Target, an SMI1/KNR4 family protein from Pseudomonadota: MYRPEANAHDPESLPDRLAREDSSLLAAQGLPRDAAPFLSFYAYSQTEIESRVQNVGLPESYFPLGHNGSGDVVAIDMDSRHVIYFNHDRYNGRVFINSSLPQFAETLCIYQEHLTKEAMADCLDAIATIDSRAVDLGSMWPSRVATSRARIIAASPEGIGARSVAGFSAG

Starting design, a 63-residue minibinder: MKSKWSKELIEYMVEAIVEELKDTGMPLSEIIEILKGAKYDDEFKEIIKKAIERLEEIEKKRQ

Co-folded model of the target and the binder:
């Protein structure tokens, strides 16, 4: 069955080990199928969860939510409630994202809003208001905000236009 | 005015930018020129300056 906007989970499919608040969010709202920065989320079937455990080596205490653009698994550590991803380029080392799923969902909205309004200079401060640990050294959000700003500049119309004007100068 | 980000966090963000931009398919010289020509807030100016220096070092090693 296709679920284009959000992937609400079947409440009966969610493990008891998930915190009640996290289970409620996943069952009632779910996460968007796609979100900036380059994240994808799914209501995985039991078979798909087992595949992630086997193929990625996902520890038993983690509940998979989706992946990033490199295919790194994004998951909840059900014991701490931390949202993390496993960086395949660093031997599947844990990278901290957010202190909890509700804070993660809110941070996704903050990031998208600042991206849309071209206000990324203020984005990390806004994230820190929701979850101060999310902007600590080694966390995902400082890296993604910094690279988004740099990539936007490198592809900006002003930068492209400057190169294009020099290349297009015919008269 | 001094940056509100620790030196370690600044270097973390610099490394993230370098890793993002070093293998985009665009020549590094073009990326470096674009970054040098843009305007930045004071906090990000330091980060971008360091990222440019790192990209210039990578460009030299590839010669």
């Amino acid at each position: 069955m296709y679920r284009p906007e959000a992937n609400a989970h079947d409440p009966e499919s969610l493990p008891d080990r998930l915190a009640r608040e996290d289970s409620s969010l996943l069952a009632a709202q779910g996460l968007p199928r796609d979100a900036a920065p380059f994240l994808s989320f799914y209501a995985y079937s039991q078979t798909e969860i087992e595949s992630r455990v086997q193929n990625v080596g996902l520890p038993e205490s983690y509940f998979p939510l989706g992946h990033n653009g490199s295919g790194d698994v994004v998951a909840i550590d059900m014991d701490s409630r931390h949202v993390i991803y496993f960086n395949h380029d660093r031997y599947n080392g844990r990278v901290f994202i957010n202190s909890s799923l509700p804070q993660f969902a809110e941070t996704l909205c903050i990031y998208q809003e600042h991206l849309t309004k071209e206000a990324m200079a203020d984005c990390l401060d806004a994230i820190a208001t929701i979850d101060s640990r999310a902007v600590d050294l080694g966390s995902m959000w400082p890296s993604r905000v910094a690279t988004s700003r740099a990539r936007i500049i490198a592809a900006s119309p002003e930068g492209i236009g400057a190169r294009s004007v020099a290349g297009f100068s015919a008269g | 005015m001094k940056s509100k980000w620790s030196k370690e966090l600044i270097e973390y963000m610099v490394e993230a930018i370098v890793e993002e931009l070093k293998d985009t398919g665009m020549p590094l010289s073009e990326i470096i020129e674009i970054l040098k020509g843009a305007k930045y807030d004071d906090e990000f100016k330091e980060i971008i300056k360091k990222a440019i220096e790192r990209l210039e070092e990578i460009e030299k090693k590839r010669q």

The site centered on a helical stretch of the target running from Pro142 to Ala155, where small alanines lay beside Arg149, Arg151 and Ile153. It also took in the Asp136–Ser139 loop and the nearby Leu124 and Asp125. The binder's first helix lay across the loop and the helical stretch, while its Ile34, Tyr40, Asp41 and Phe44 met the region around target Arg149 and Ile153. Throughout, residues numbered 90 or higher belong to the target, and lower numbers to the binder.

All structures and binding effects here came from computation, not measurement. Each round was compared with the baseline, the best design up to that point.

## Round 1: Y40K + F44Y

Introducing Y40K + F44Y was predicted to lower binding sharply. In the baseline, binder Tyr40 rested against target Ile153, and Phe44 against Arg149. The variant could not be placed reliably, so its contacts were unknown. Lysine may have been a poor substitute for a ring beside isoleucine, but the two mutations could not be separated.

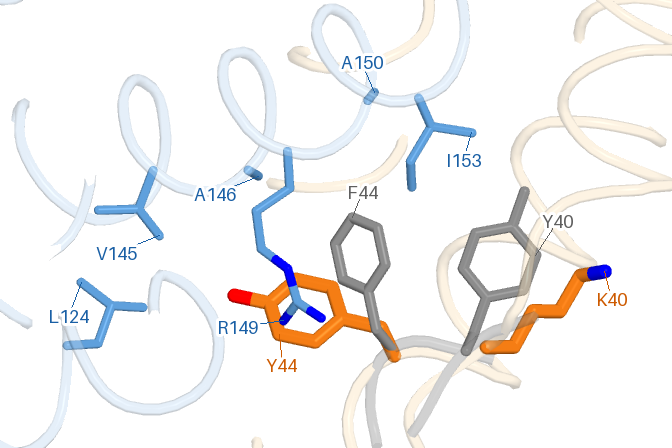
Y40K + F44Y laid onto the baseline pose near target Arg149 and Ile153, with old side chains gray, new ones orange and target residues blue. Each close-up shows one of several predicted models, with close polar atoms joined by dashes; the text follows the consensus of the predictions, so the two can differ.

## Round 2: Y40M + F44E

The modeled complex suggested that Y40M + F44E greatly loosened binding. Met40 only grazed target Ile153 and Arg149. Glu44 formed a salt bridge with Arg149, but binder Asp41 lost its own bridge to that arginine. The pair apparently gave up two aromatic surfaces merely to exchange one charge partner for another.

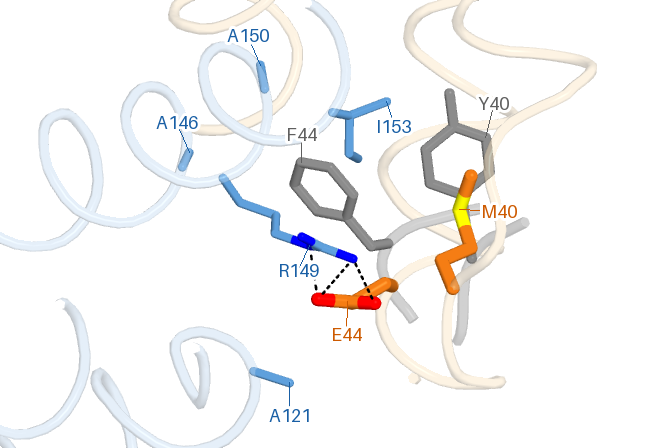
Y40M + F44E beside target Ala121, Arg149 and Ile153.

## Round 3: Y12F

With Y12F, the expected result was a large loss of binding. Binder Tyr12 had hydrogen-bonded to the backbone of target Gly138 and Ser139. Phenylalanine kept most of the surrounding contacts but, lacking the hydroxyl, lost those bonds. Covering the loop's polar backbone without offering it a partner was the likely cost.

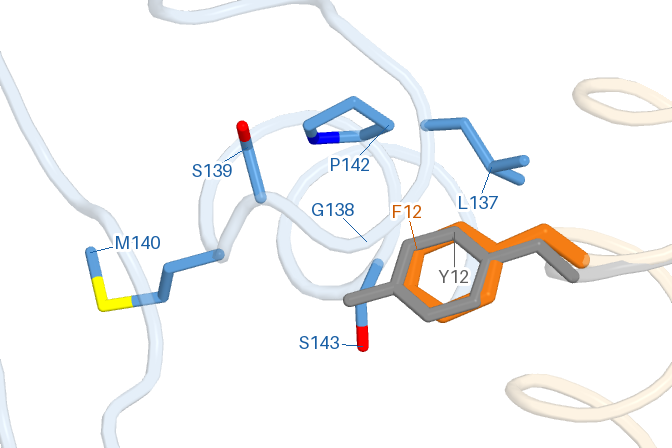
Y12F beside target Leu137, Gly138, Ser139, Pro142 and Ser143.

## Round 4: L9R + M26Y

The binder bearing L9R + M26Y was predicted to stick far worse than the baseline. Binder Leu9 had sat against target Pro142, whereas Met26 only brushed Arg163. No dependable pose emerged. A charged arginine against the nonpolar proline ring was a plausible cause, though it was not tested alone.

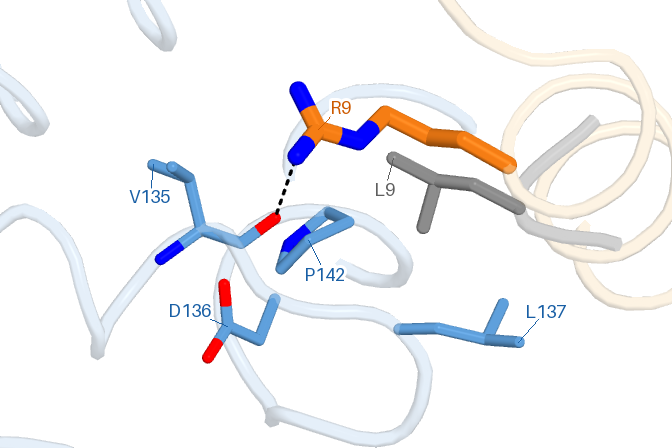
L9R near target Val135, Leu137 and Pro142.

## Round 5: I34T + F44Y

I34T + F44Y weakened predicted binding severely. Thr34 retained contact with target Ile153 but not Arg163. Tyr44 stayed against Arg149, reached Ala121 and hydrogen-bonded to the backbone of Val145. The binder also shifted, and its Tyr12 no longer rested against Ser139. The new hydrogen bond may have come at the expense of fit elsewhere.

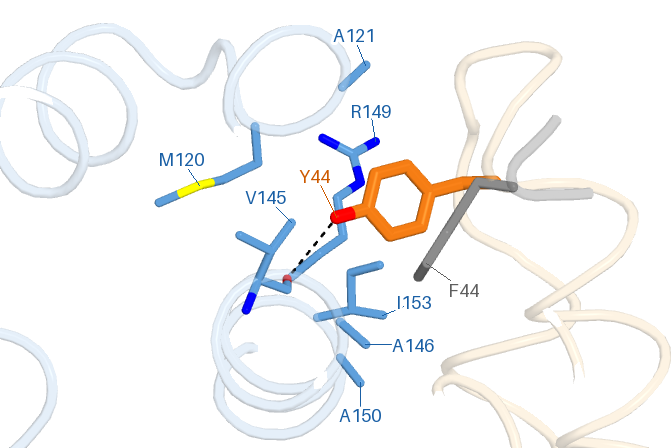
F44Y among target Ala121, Val145 and Arg149.

## Round 6: Y12T + M13L

Introducing Y12T + M13L lowered computed binding. Thr12 made only glancing contact with target Leu137 and Ser143, and the bonds to the loop backbone disappeared, probably because threonine was too short. Leu13 preserved methionine's contacts with Pro142 and Ala146 and added Ser143. The pose moved as well, so the loss could not be assigned to position 12 alone.

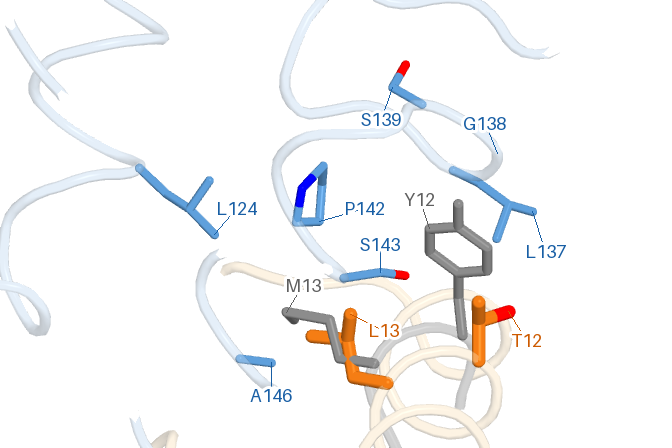
Y12T + M13L beside the target's Leu137–Ser139 loop, Pro142, Ser143 and Ala146.

## Round 7: E8A + E20R

Modeling suggested that E8A + E20R loosened binding considerably. Ala8 scarcely reached target Leu137. Arg20 still lay against Thr147, but it replaced glutamate's salt bridge to Arg151 with a potentially repulsive charge. The binder shifted, and its Ile34 and Tyr40 both left Ile153, suggesting that the disturbance spread beyond the mutated helix.

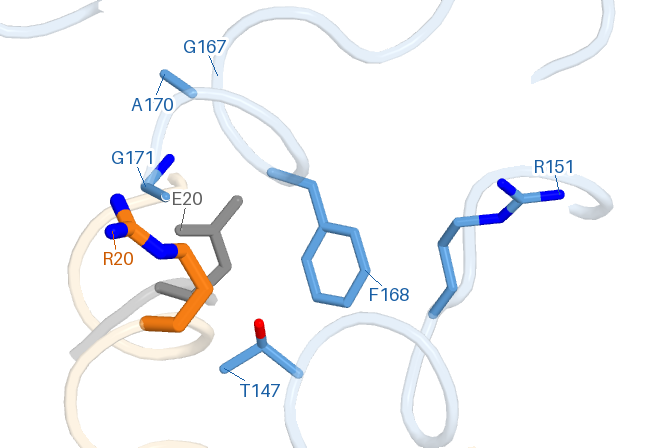
E20R near target Thr147 and Arg151.

## Round 8: L9R + M13H

For L9R + M13H, the predicted result was a steep loss of binding. Binder Leu9 and Met13 had jointly covered target Pro142, with Met13 extending to Ala146. The variant's position was too uncertain to read contacts from. Both replacements were more polar, which presumably suited this nonpolar patch poorly.

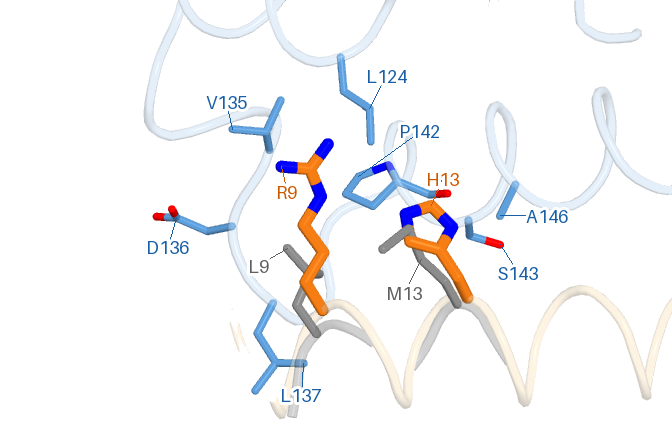
L9R + M13H laid onto the baseline pose near target Leu137, Pro142 and Ala146.

## Round 9: Y12Q

The binder bearing Y12Q was predicted to stick better than the baseline. Glutamine gave up the ring's packing but kept the hydrogen bonds to the backbone of target Gly138 and Ser139, and added one to Ser143. Binder Phe44 also gained contact with Ala146. Set beside phenylalanine and threonine, this suggested that position 12 needed a polar group with enough reach, more than it needed a ring. Y12Q was carried forward.

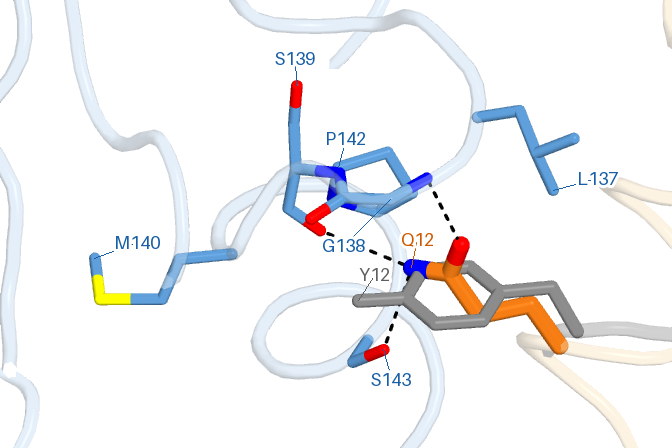
Y12Q beside target Gly138, Ser139 and Ser143.

## Round 10: I34K + E43N

I34K + E43N improved predicted binding. Ile34 had lain against target Ile153 and Ala154. Lys34 kept Ala154 and hydrogen-bonded to the backbone of Ser156, a fitting role for a long nonpolar stem with a charged tip. Binder Leu21 gained Ala154 and Ala38 gained Ile153, although Trp5 left Leu124. Position 43 had no lasting target contact in either form, making lysine the likelier contributor, but that was not isolated. Both mutations joined the baseline.

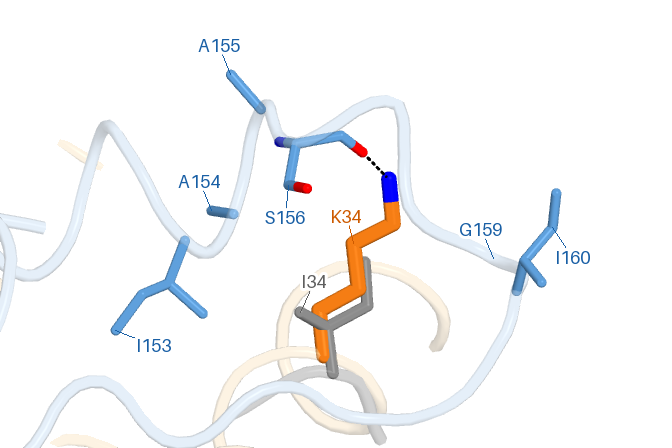
I34K near target Ile153, Ala154 and Ser156.

## Round 11: Q12T + L21Y

Introducing Q12T + L21Y was predicted to lower binding substantially. Threonine again failed to bond to the target loop. Tyr21 left Ala154 and hydrogen-bonded to the backbone of Ala150 and Ile152, while the pose shifted and binder Lys34 lost Ala154 and Ser156. The new bonds apparently could not repay the losses in both regions.

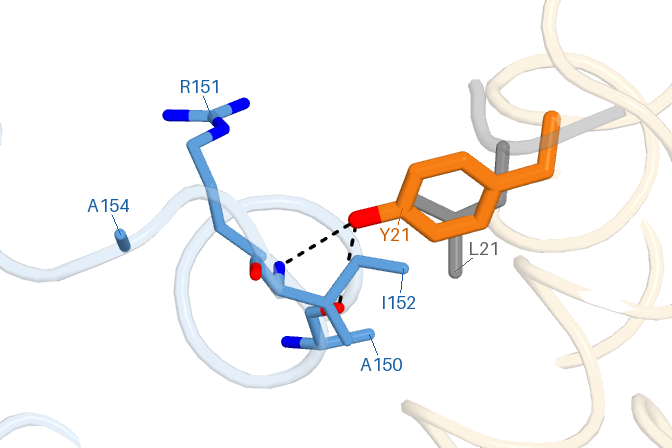
L21Y near target Ala150, Ile152 and Ala154.

## Round 12: E15K

The model suggested that E15K left binding about the same. Binder Glu15 had formed a salt bridge with target Arg90, and lysine put a like charge there instead. Binder Trp5 regained Leu124. The contacts did not clearly explain this tolerance, though the bridge may have contributed little. Glu15 stayed.

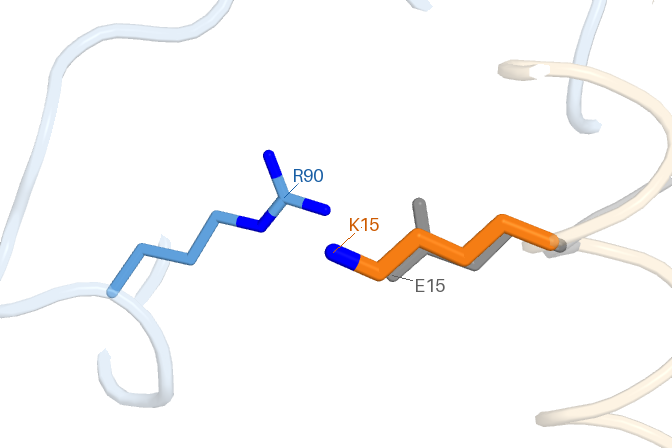
E15K near target Arg90.

## Round 13: I17S

With I17S, the expected outcome was a major loss of binding. Binder Ile17 had covered target Ala146 and Ala150, which serine hardly reached. Binder Leu21 moved from Ala154 to Ala150, and the Asp41 bridge to Arg149 broke. Because alanines offer so little side chain, the binder probably had to supply the nonpolar bulk here.

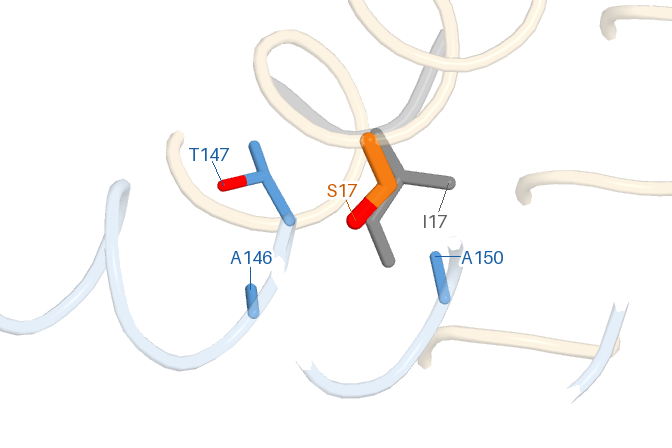
I17S facing target Ala146, Thr147 and Ala150.

## Round 14: K34I + K39E

The binder bearing K34I + K39E was computed to stick worse than the baseline. The restored isoleucine touched target Ile152, without lysine's Ala154 contact or Ser156 hydrogen bond. The Leu21 and Ala38 contacts gained in round 10 also vanished. This supported a role for Lys34, although the charge reversal at position 39, which had no steady target partner, might have contributed.

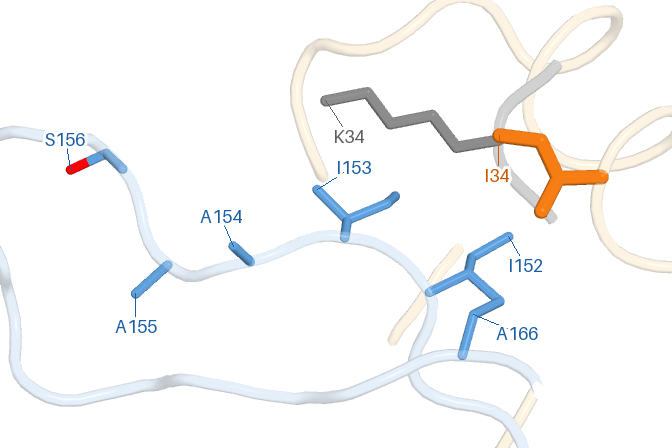
K34I near target Ile152, Ala154 and Ser156.

## Round 15: F44H

F44H markedly weakened predicted binding. Phenylalanine had lain against target Ala146 and Arg149, but histidine lost both and touched Ala121 instead. Its smaller, more polar ring probably covered that surface poorly. The result agreed with the paired tyrosine and glutamate variants, which had also made position 44 more polar.

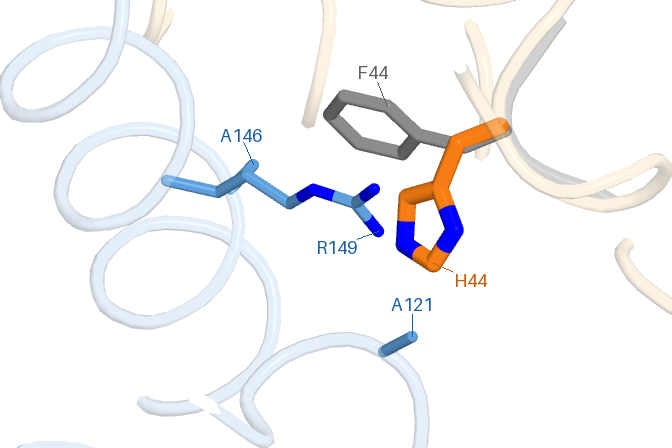
F44H among target Ala121, Ala146 and Arg149.

## Round 16: A16S + M26F

Introducing A16S + M26F left predicted binding essentially intact. Ser16 kept alanine's contact with target Ser143 and added a hydrogen bond to it. Met26 had only skimmed Ala154, and Phe26 found no steady partner. The extra bond brought no evident net gain, and neither mutation was kept.

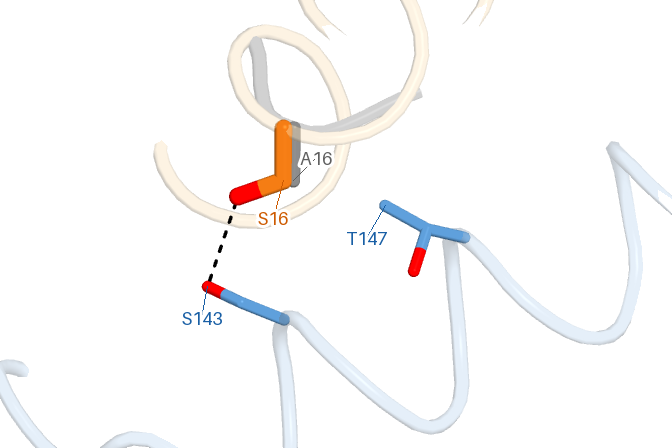
A16S near target Ser143 and Thr147.

## Final design

The best design carried Y12Q + I34K + E43N. It had a confidently modeled interface and was predicted to bind far better than the start.

Final sequence: MKSKWSKELIEQMVEAIVEELKDTGMPLSEIIEKLKGAKYDDNFKEIIKKAIERLEEIEKKRQ

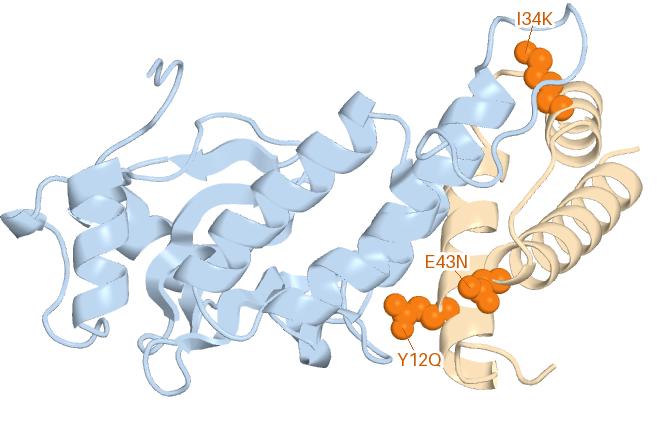
The final complex, with the target pale blue, the binder pale orange and side chains that differ from the start shown as orange spheres.

The predictions favored a nonpolar center flanked by well-placed polar groups. The clearest evidence came from single mutations: binder position 17 needed hydrophobic bulk over target Ala146 and Ala150, position 44 preferred phenylalanine against Ala146 and Arg149, and position 12 did best with glutamine bonding to Gly138, Ser139 and Ser143.

Paired mutations gave more tentative support to Lys34 reaching Ser156, nonpolar residues at 9 and 13 over Pro142, Tyr40 against Ile153, and Glu20 opposite Arg151. Asp41 bridged to Arg149 but was never mutated. Binder position 15 tolerated charge reversal, and position 16 accepted serine.

The predictions argued against a short or wholly nonpolar side chain at 12, more polar replacements at 17 or 44, and new hydrogen bonds that came with a displaced binder and lost contacts elsewhere.